The target was a plastocyanin-like domain-containing protein from Actinomycetota.

Target sequence: MVMVLNDSGTIGLSLNGKSFPATTPYALKVGESMVVHYFNEGNMTHPMHLHQPAGLVVAHDGKVLETPFWADTLNVAPGERWTVVYTALDVGVWAWHCHILTHAETPEGMRYMVTALIVS

Starting binder: QWERYFSKETYREIRRAARAVRSPETFRRESRRFARTGNAKVAQAFIAFVIQDHGIEEFDRFMQ

Predicted starting complex, target first:
């Protein structure tokens, strides 16, 4: 799947063209994997966070890494692409969001660059 | 705003569960319960309410 990050235009701060709570939740069963292609179309770096499961980073800008590495937070710079493999290990609802907190919440709650991974 | 996606009774249940989250153990128990409901919007609302109550930084500590 592709996760497009944006911070400008009509919608502004968004994941795949939507801002929370309109963002699409994603679902996996325990043992399933999801390949995520991050692409930052915005003008700001977005540190994308998914604490569970942690991601195995396997490619950068379409080039397979010689040394893949684990990350729960990954900085995606403007115009940059990263490929991450997430393998569902724990049943639960896990927040998936930009770790710049003003891009993920307001005083009234979650907004903008936030979605969820639901593992069942 | 969440009332568009489920009944007022369901909203109150989710809100009550989220307000009861005070520890990593309680979070994981409730998170598992809502993940198993088969309703993605209900599960998403639960996380939203937990983060609303605690902020993202404290929520991330619940994930340990």
């Amino acid at each position: 799947m592709v996760m497009v990050l944006n911070d400008s235009g009509t919608i502004g701060l968004s994941l795949n063209g939507k801002s929370f709570p309109a963002t699409t939740p994603y679902a996996l069963k325990v043992g399933e994997s999801m390949v995520v292609h991050y692409f930052n179309e915005g003008n700001m770096t977005h540190p994308m966070h998914l604490h569970q499961p942690a991601g195995l980073v396997v490619a950068h800008d379409g080039k397979v890494l010689e040394t893949p590495f684990w990350a729960d937070t990954l900085n995606v710079a403007p115009g940059e692409r990263w490929t991450v493999v997430y393998t569902a290990l724990d049943v639960g609802v896990w927040a998936w969001h930009c770790h710049i907190l003003t891009h993920a919440e307001t005083p009234e709650g979650m907004r903008y660059m936030v979605t969820a991974l639901i593992v069942s | 705003q969440w009332e568009r996606y489920f009944s007022k009774e369901t909203y109150r249940e989710i809100r009550r569960a989220a307000r009861a989250v005070r520890s990593p153990e309680t979070f994981r128990r409730e998170s598992r319960r809502f993940a198993r409901t088969g309703n993605a919007k209900v599960a998403q609302a639960f996380i939203a309410f937990v983060i609303q109550d605690h902020g993202i930084e404290e929520f991330d500590r619940f994930m340990q």

All structures and binding effects described here were computed rather than measured, so however plausible, they remain predictions.

## Mutant 1

The starting binder, the first baseline, received Q44I + D60F + M63R. Its Q44 had rested on target F20 and P25, D60 had hydrogen-bonded to target H99, and M63 had lain against target H51 and W94. The calculation disfavored the mutant and found no reliable pose. Losing the hydrogen bond may have mattered, but the three effects could not be separated.

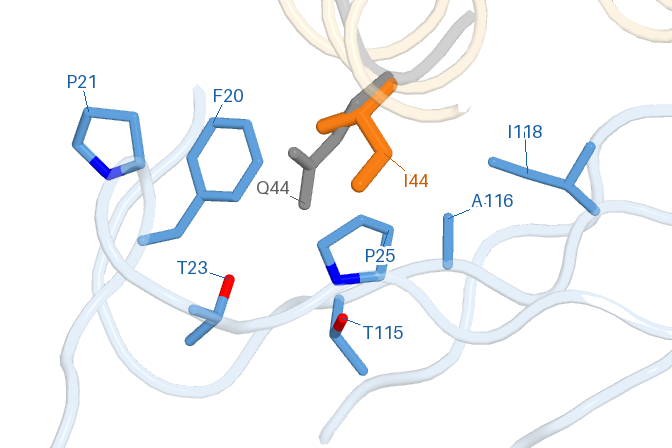
Q44I near target F20, T23 and P25, with the old side chain gray, the new one orange and target residues blue. Dashes in these pictures mark polar contacts in a single prediction; the text goes by what most predictions agree on, which may be fewer bonds.

## Mutant 2

Q44N shortened the helix 3 side chain lying on target F20 and P25. This was disfavored, and the binder's placement became uncertain. Asparagine keeps the amide but has one less methylene, so reach probably mattered here.

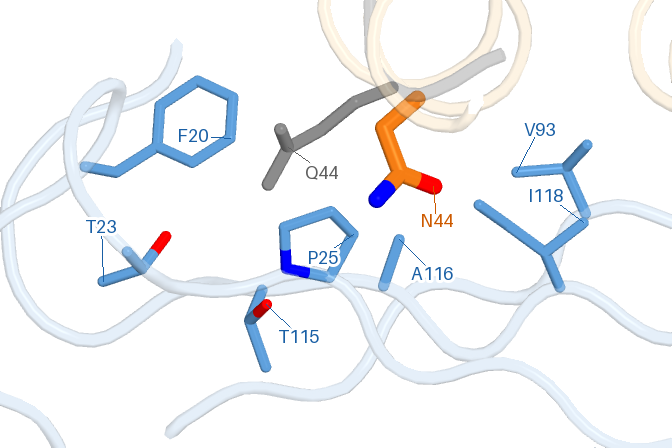
Q44N near target F20, T23 and P25.

## Mutant 3

In I14L + I56M + M63Q, binder I14 had no lasting target contact, I56 had sat among target H97, L101, A104 and E105, and M63 had touched target H51 and W94. The calculation strongly favored this mutant, which became the baseline.

M56 kept the same neighbors and added a hydrogen bond from its backbone to target E105. Q63 retained its packing and bonded to the backbone of target A95, while L14 stayed out of contact. The new bonds plausibly anchored helix 4, though no single change could be credited.

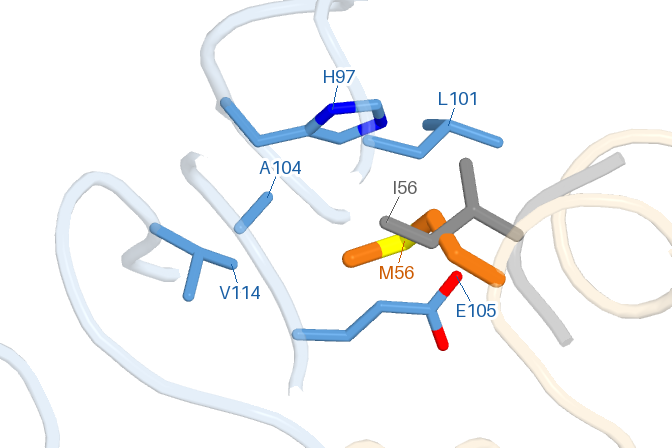
I56M among target H97, L101, A104 and E105.

## Mutant 4

F34H + A43N + Q52R altered binder F34, which had grazed target V93; A43, which had nestled against target V93 and I118; and Q52, which had bonded to the backbone of target E108. It was heavily disfavored, with no dependable pose. One possible cause was putting a larger, polar asparagine against two hydrophobic side chains.

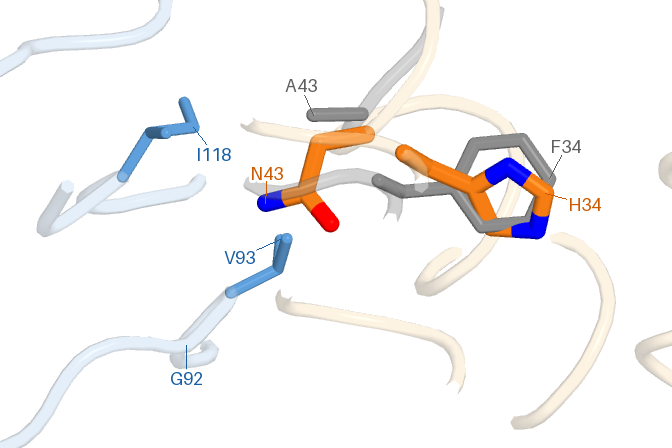
A43N and F34H near target G92, V93 and I118.

## Mutant 5

D60M replaced the helix 4 aspartate that hydrogen-bonded to target H97 and H99 in the baseline. The calculation strongly disfavored it and could not place the binder with confidence. Methionine cannot stand in for a carboxylate, so these histidines seemed to need a polar partner. That reading also fitted D60F in mutant 1.

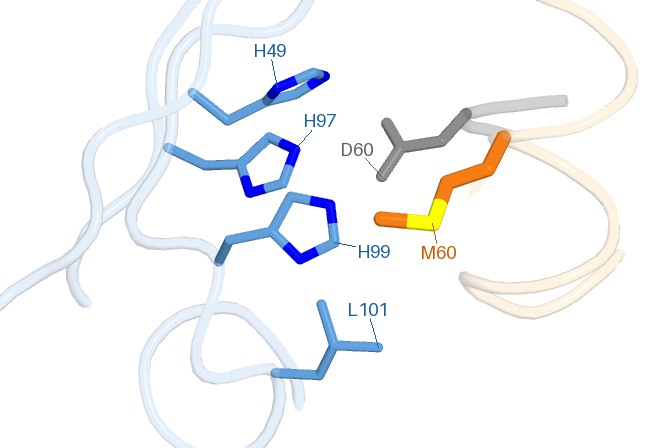
D60M near target H49, H97 and H99.

## Mutant 6

Next came S31N + Q52R + M56P. Binder S31 and Q52 had bonded to the backbones of target V93 and E108, respectively, and M56 had occupied the patch around target L101 and E105. The mutant was disfavored by a wide margin, and no convincing complex emerged. Proline lacks a backbone NH and could have distorted helix 4, although the other changes also put hydrogen bonds at risk.

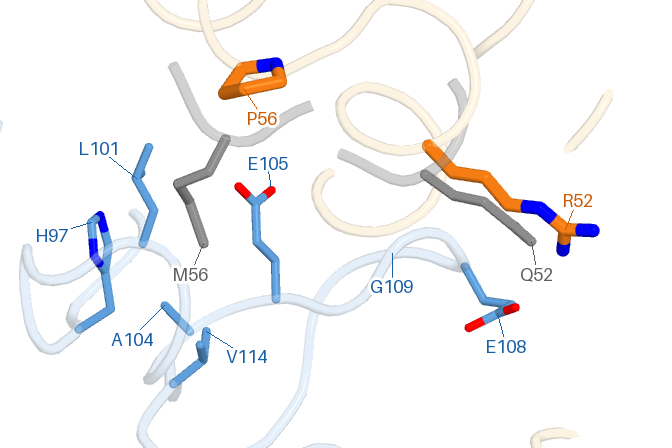
M56P and Q52R near target H97, L101, E105 and E108.

## Mutant 7

S31L + A43V + I47N changed the binder around target V93. S31 had bonded to its backbone, A43 had touched it and target I118, and I47 had covered it along with target A95, M110 and A116. The calculation again came out strongly against the mutant, leaving the pose unresolved. A lost hydroxyl, crowding at position 43 or a buried amide at position 47 could each have been responsible.

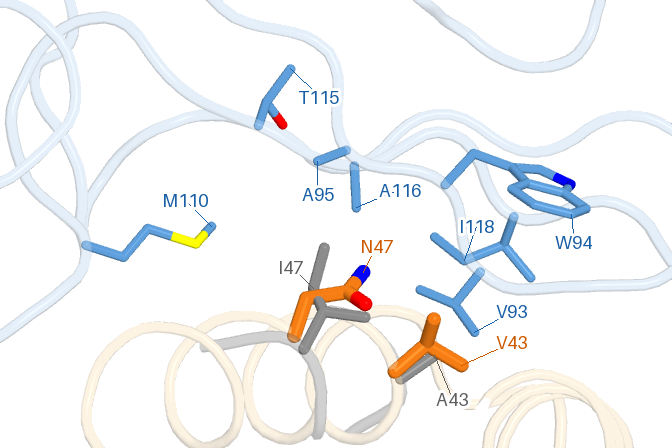
I47N and A43V near target V93, A95, M110 and I118.

## Mutant 8

Q1M changed the binder's first residue, which had no regular contact with the target. It was neither favored nor disfavored, and the baseline stayed. M1 reached target P21, and binder R28 settled on target W94. Contacts made by a loose chain end probably add little.

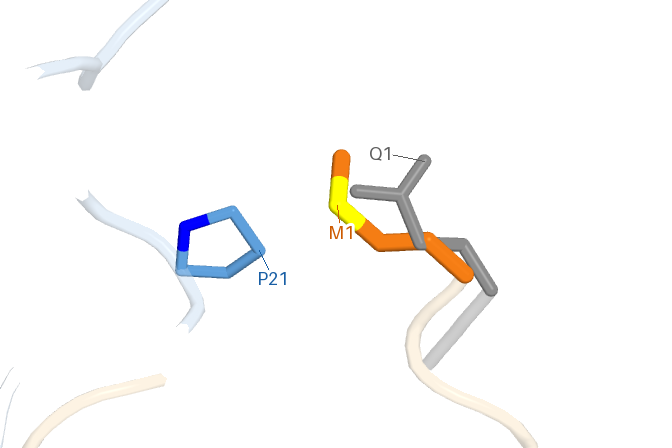
Q1M beside target P21.

## Mutant 9

I51M replaced a helix 3 isoleucine that had leaned on target M110. The calculation favored the change, making this the new baseline.

M51 extended to target E105 and G109 while still touching M110. Elsewhere, binder F27 and R28 gained packing on target W94, although Q44 lost hydrogen bonds to target T23 and T115. A flexible, unbranched side chain may have fitted this loop more easily.

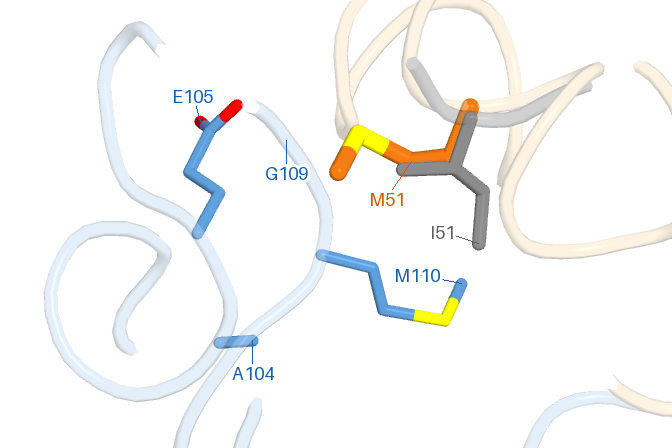
I51M near target E105, G109 and M110.

## Mutant 10

In A35M + E57W + Q64H, the binder's original residues had touched target G92, L101 and H51, respectively. This combination was strongly disfavored.

M35 spread across target G92, V93, I118 and S120, but W57 made no lasting contact and H64 only brushed target H51. Binder S31 lost its bond to target V93, and F27 and R28 left target W94. The bulkier M35 may have pushed helix 2 away, costing more than its own contacts supplied.

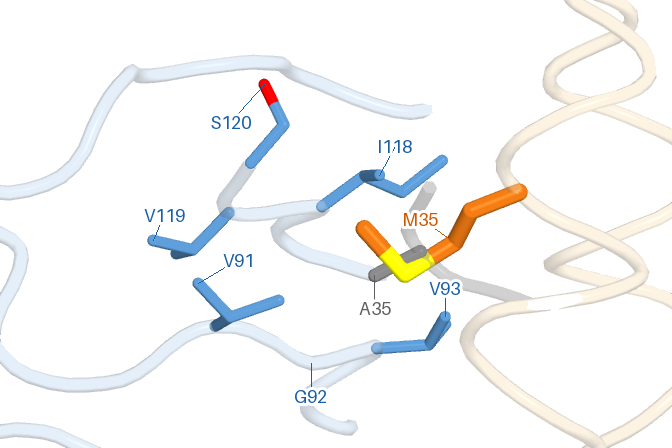
A35M near target G92, V93, I118 and S120.

## Mutant 11

F27D changed the helix 2 phenylalanine resting on target W94. The calculation disfavored it sharply and gave no trustworthy pose. A short, charged side chain was probably costly beside the indole, or it may have unsettled the binder's own packing.

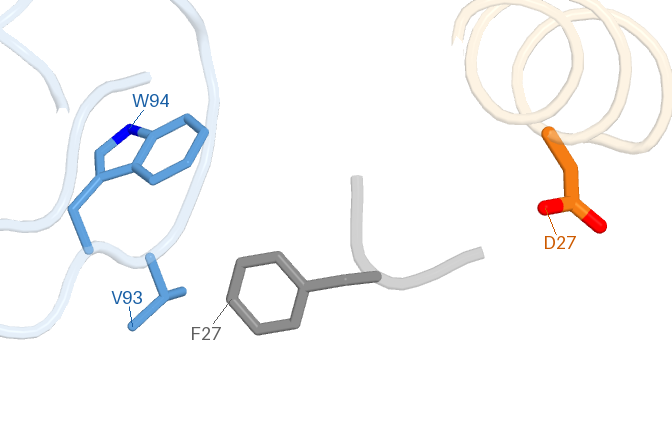
F27D near target V93 and W94.

## Mutant 12

S31V + M56L + F59A replaced the binder's hydrogen-bonding partner for target V93, its methionine against target H97, L101 and A104, and its ring on target A95 and M110. The result was strongly disfavored.

The binder moved to a different pose, with L56 on target A59 and G62, V31 skimming target G31 and S33, and its own A59 out of contact. Disturbing helices 2 and 4 together probably left too little to hold the original site.

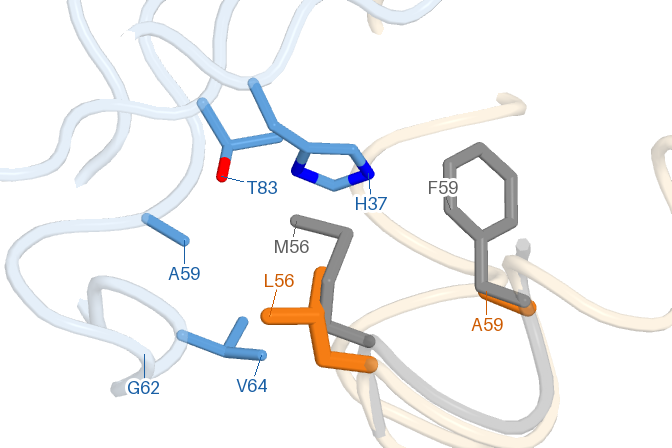
M56L and F59A, with target H37, A59, G62 and V64.

## Mutant 13

Q63V replaced the binder glutamine that lay on target W94 and bonded to the backbone of target A95. It was heavily disfavored by the calculation, and no clear pose remained. Valine is short, suits helices poorly and cannot make that bond. Since methionine had allowed a pose without the bond, length probably counted too.

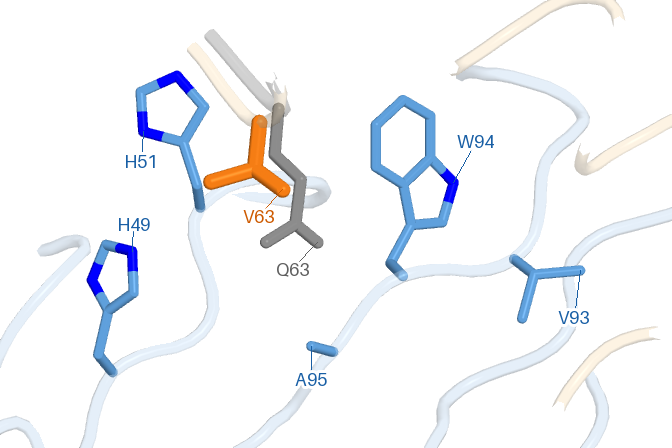
Q63V near target H51, W94 and A95.

## Mutant 14

M51L changed the binder residue spanning target E105, G109 and M110. The calculation strongly disfavored it.

L51 touched only target M110, while binder F27 and R28 lost target W94 and Q64 lost target H51. Leucine and methionine are similarly hydrophobic, so the branched shape may have fitted badly and shifted the whole binder.

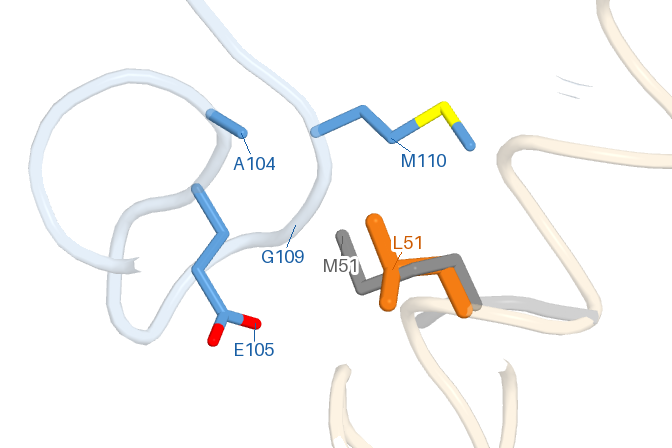
M51L near target E105, G109 and M110.

## Mutant 15

For T10I + Q44R + M51G, binder T10 had no steady target contact, Q44 had rested on target P25 and bonded to the T23 backbone, and M51 had spanned target E105, G109 and M110. The mutant was favored and became the baseline.

R44 kept those contacts and added a bond to the backbone of target P21, as suits a long hydrogen-bond donor. I10 remained out of contact. G51 scarcely reached target M110, which binder M56 now touched, and Q52 lost its bond to target E108. Filling position 51 was therefore not essential, and glycine may have avoided an awkward branch. None of these changes was tested alone.

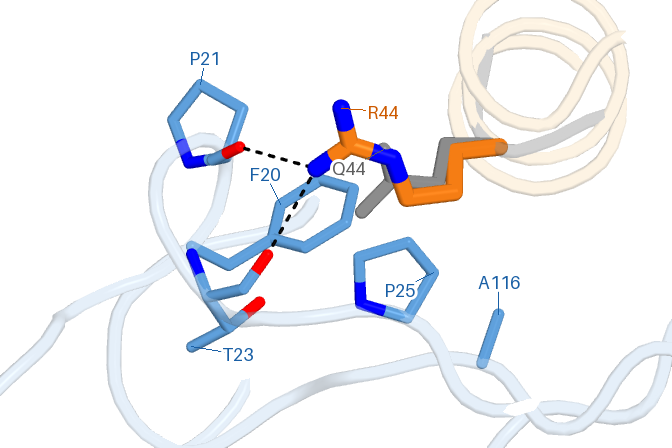
Q44R near target P21, T23 and P25.

## Mutant 16

F27L + R44A + A48L altered binder F27 on target W94, R44 along target P21, T23 and P25, and A48 on target F20. The calculation disfavored this by a large margin.

L27 lost steady contact, A44 kept only target P25, and L48 still touched just target F20. Binder R28 also lost its salt bridge to target D90. Removing the arginine's hydrogen bonds was a plausible cause, though not an isolated one.

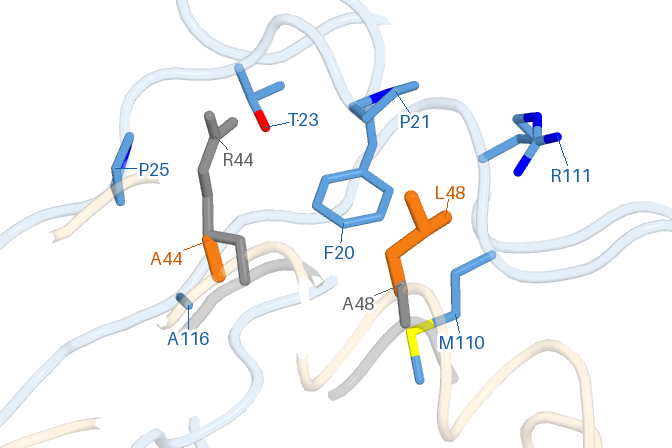
R44A and A48L near target F20, P21, T23 and P25.

## Mutant 17

F27M replaced the binder ring lying on target W94. The calculation was essentially indifferent, and the baseline was kept.

M27 made no lasting target contact and binder R28 left target W94, while Q63 gained a bond to the backbone of target V93. The ring thus seemed dispensable, suggesting that F27D had suffered from its charge or lost hydrophobic bulk.

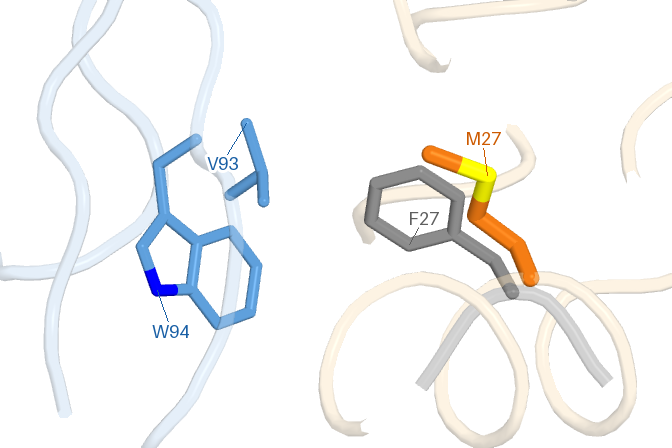
F27M near target V93 and W94.

## The resulting design

Mutant 15 was the best overall, strongly favored over the starting binder and with a confidently predicted interface. It carried T10I + I14L + Q44R + I51G + I56M + M63Q.

Final binder: QWERYFSKEIYRELRRAARAVRSPETFRRESRRFARTGNAKVARAFIAFVGQDHGMEEFDRFQQ

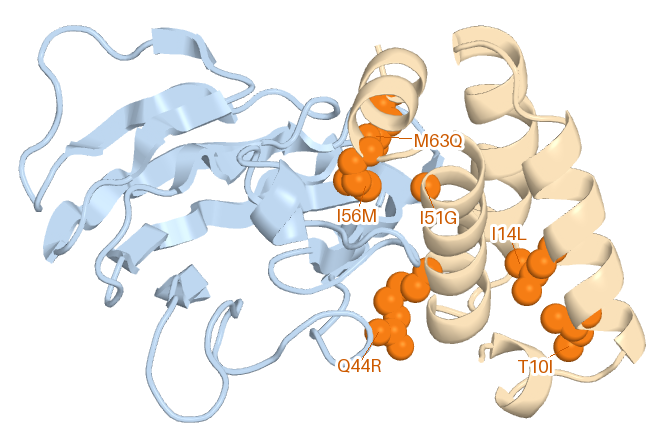
The final complex, with the target pale blue, the binder pale orange and side chains that differ from the start as orange spheres.

## What the target wanted

The predictions favored hydrophobic packing secured by well-placed hydrogen bonds. Single changes gave the clearest evidence: binder position 60 did best with aspartate facing target H97 and H99, and position 63 with glutamine reaching target W94 and the A95 backbone. Position 44 did best with a long donor, glutamine or arginine, beside target P21 to P25. Position 27 accepted phenylalanine or methionine.

On the weaker evidence of combined changes, the predictions favored small S31, A35 and A43 against target G92, V93 and I118, and hydrophobic I47, M56 and F59 over target A95, L101 and M110. Binder position 51 accommodated methionine or, alongside other changes, glycine.

The changes to avoid, by these predictions, were aspartate at binder position 27, asparagine at 44, leucine at 51, a nonpolar residue at 60 and valine at 63. Added bulk near target V93, polar replacements at binder positions 43 and 47, and proline at 56 were also suspect.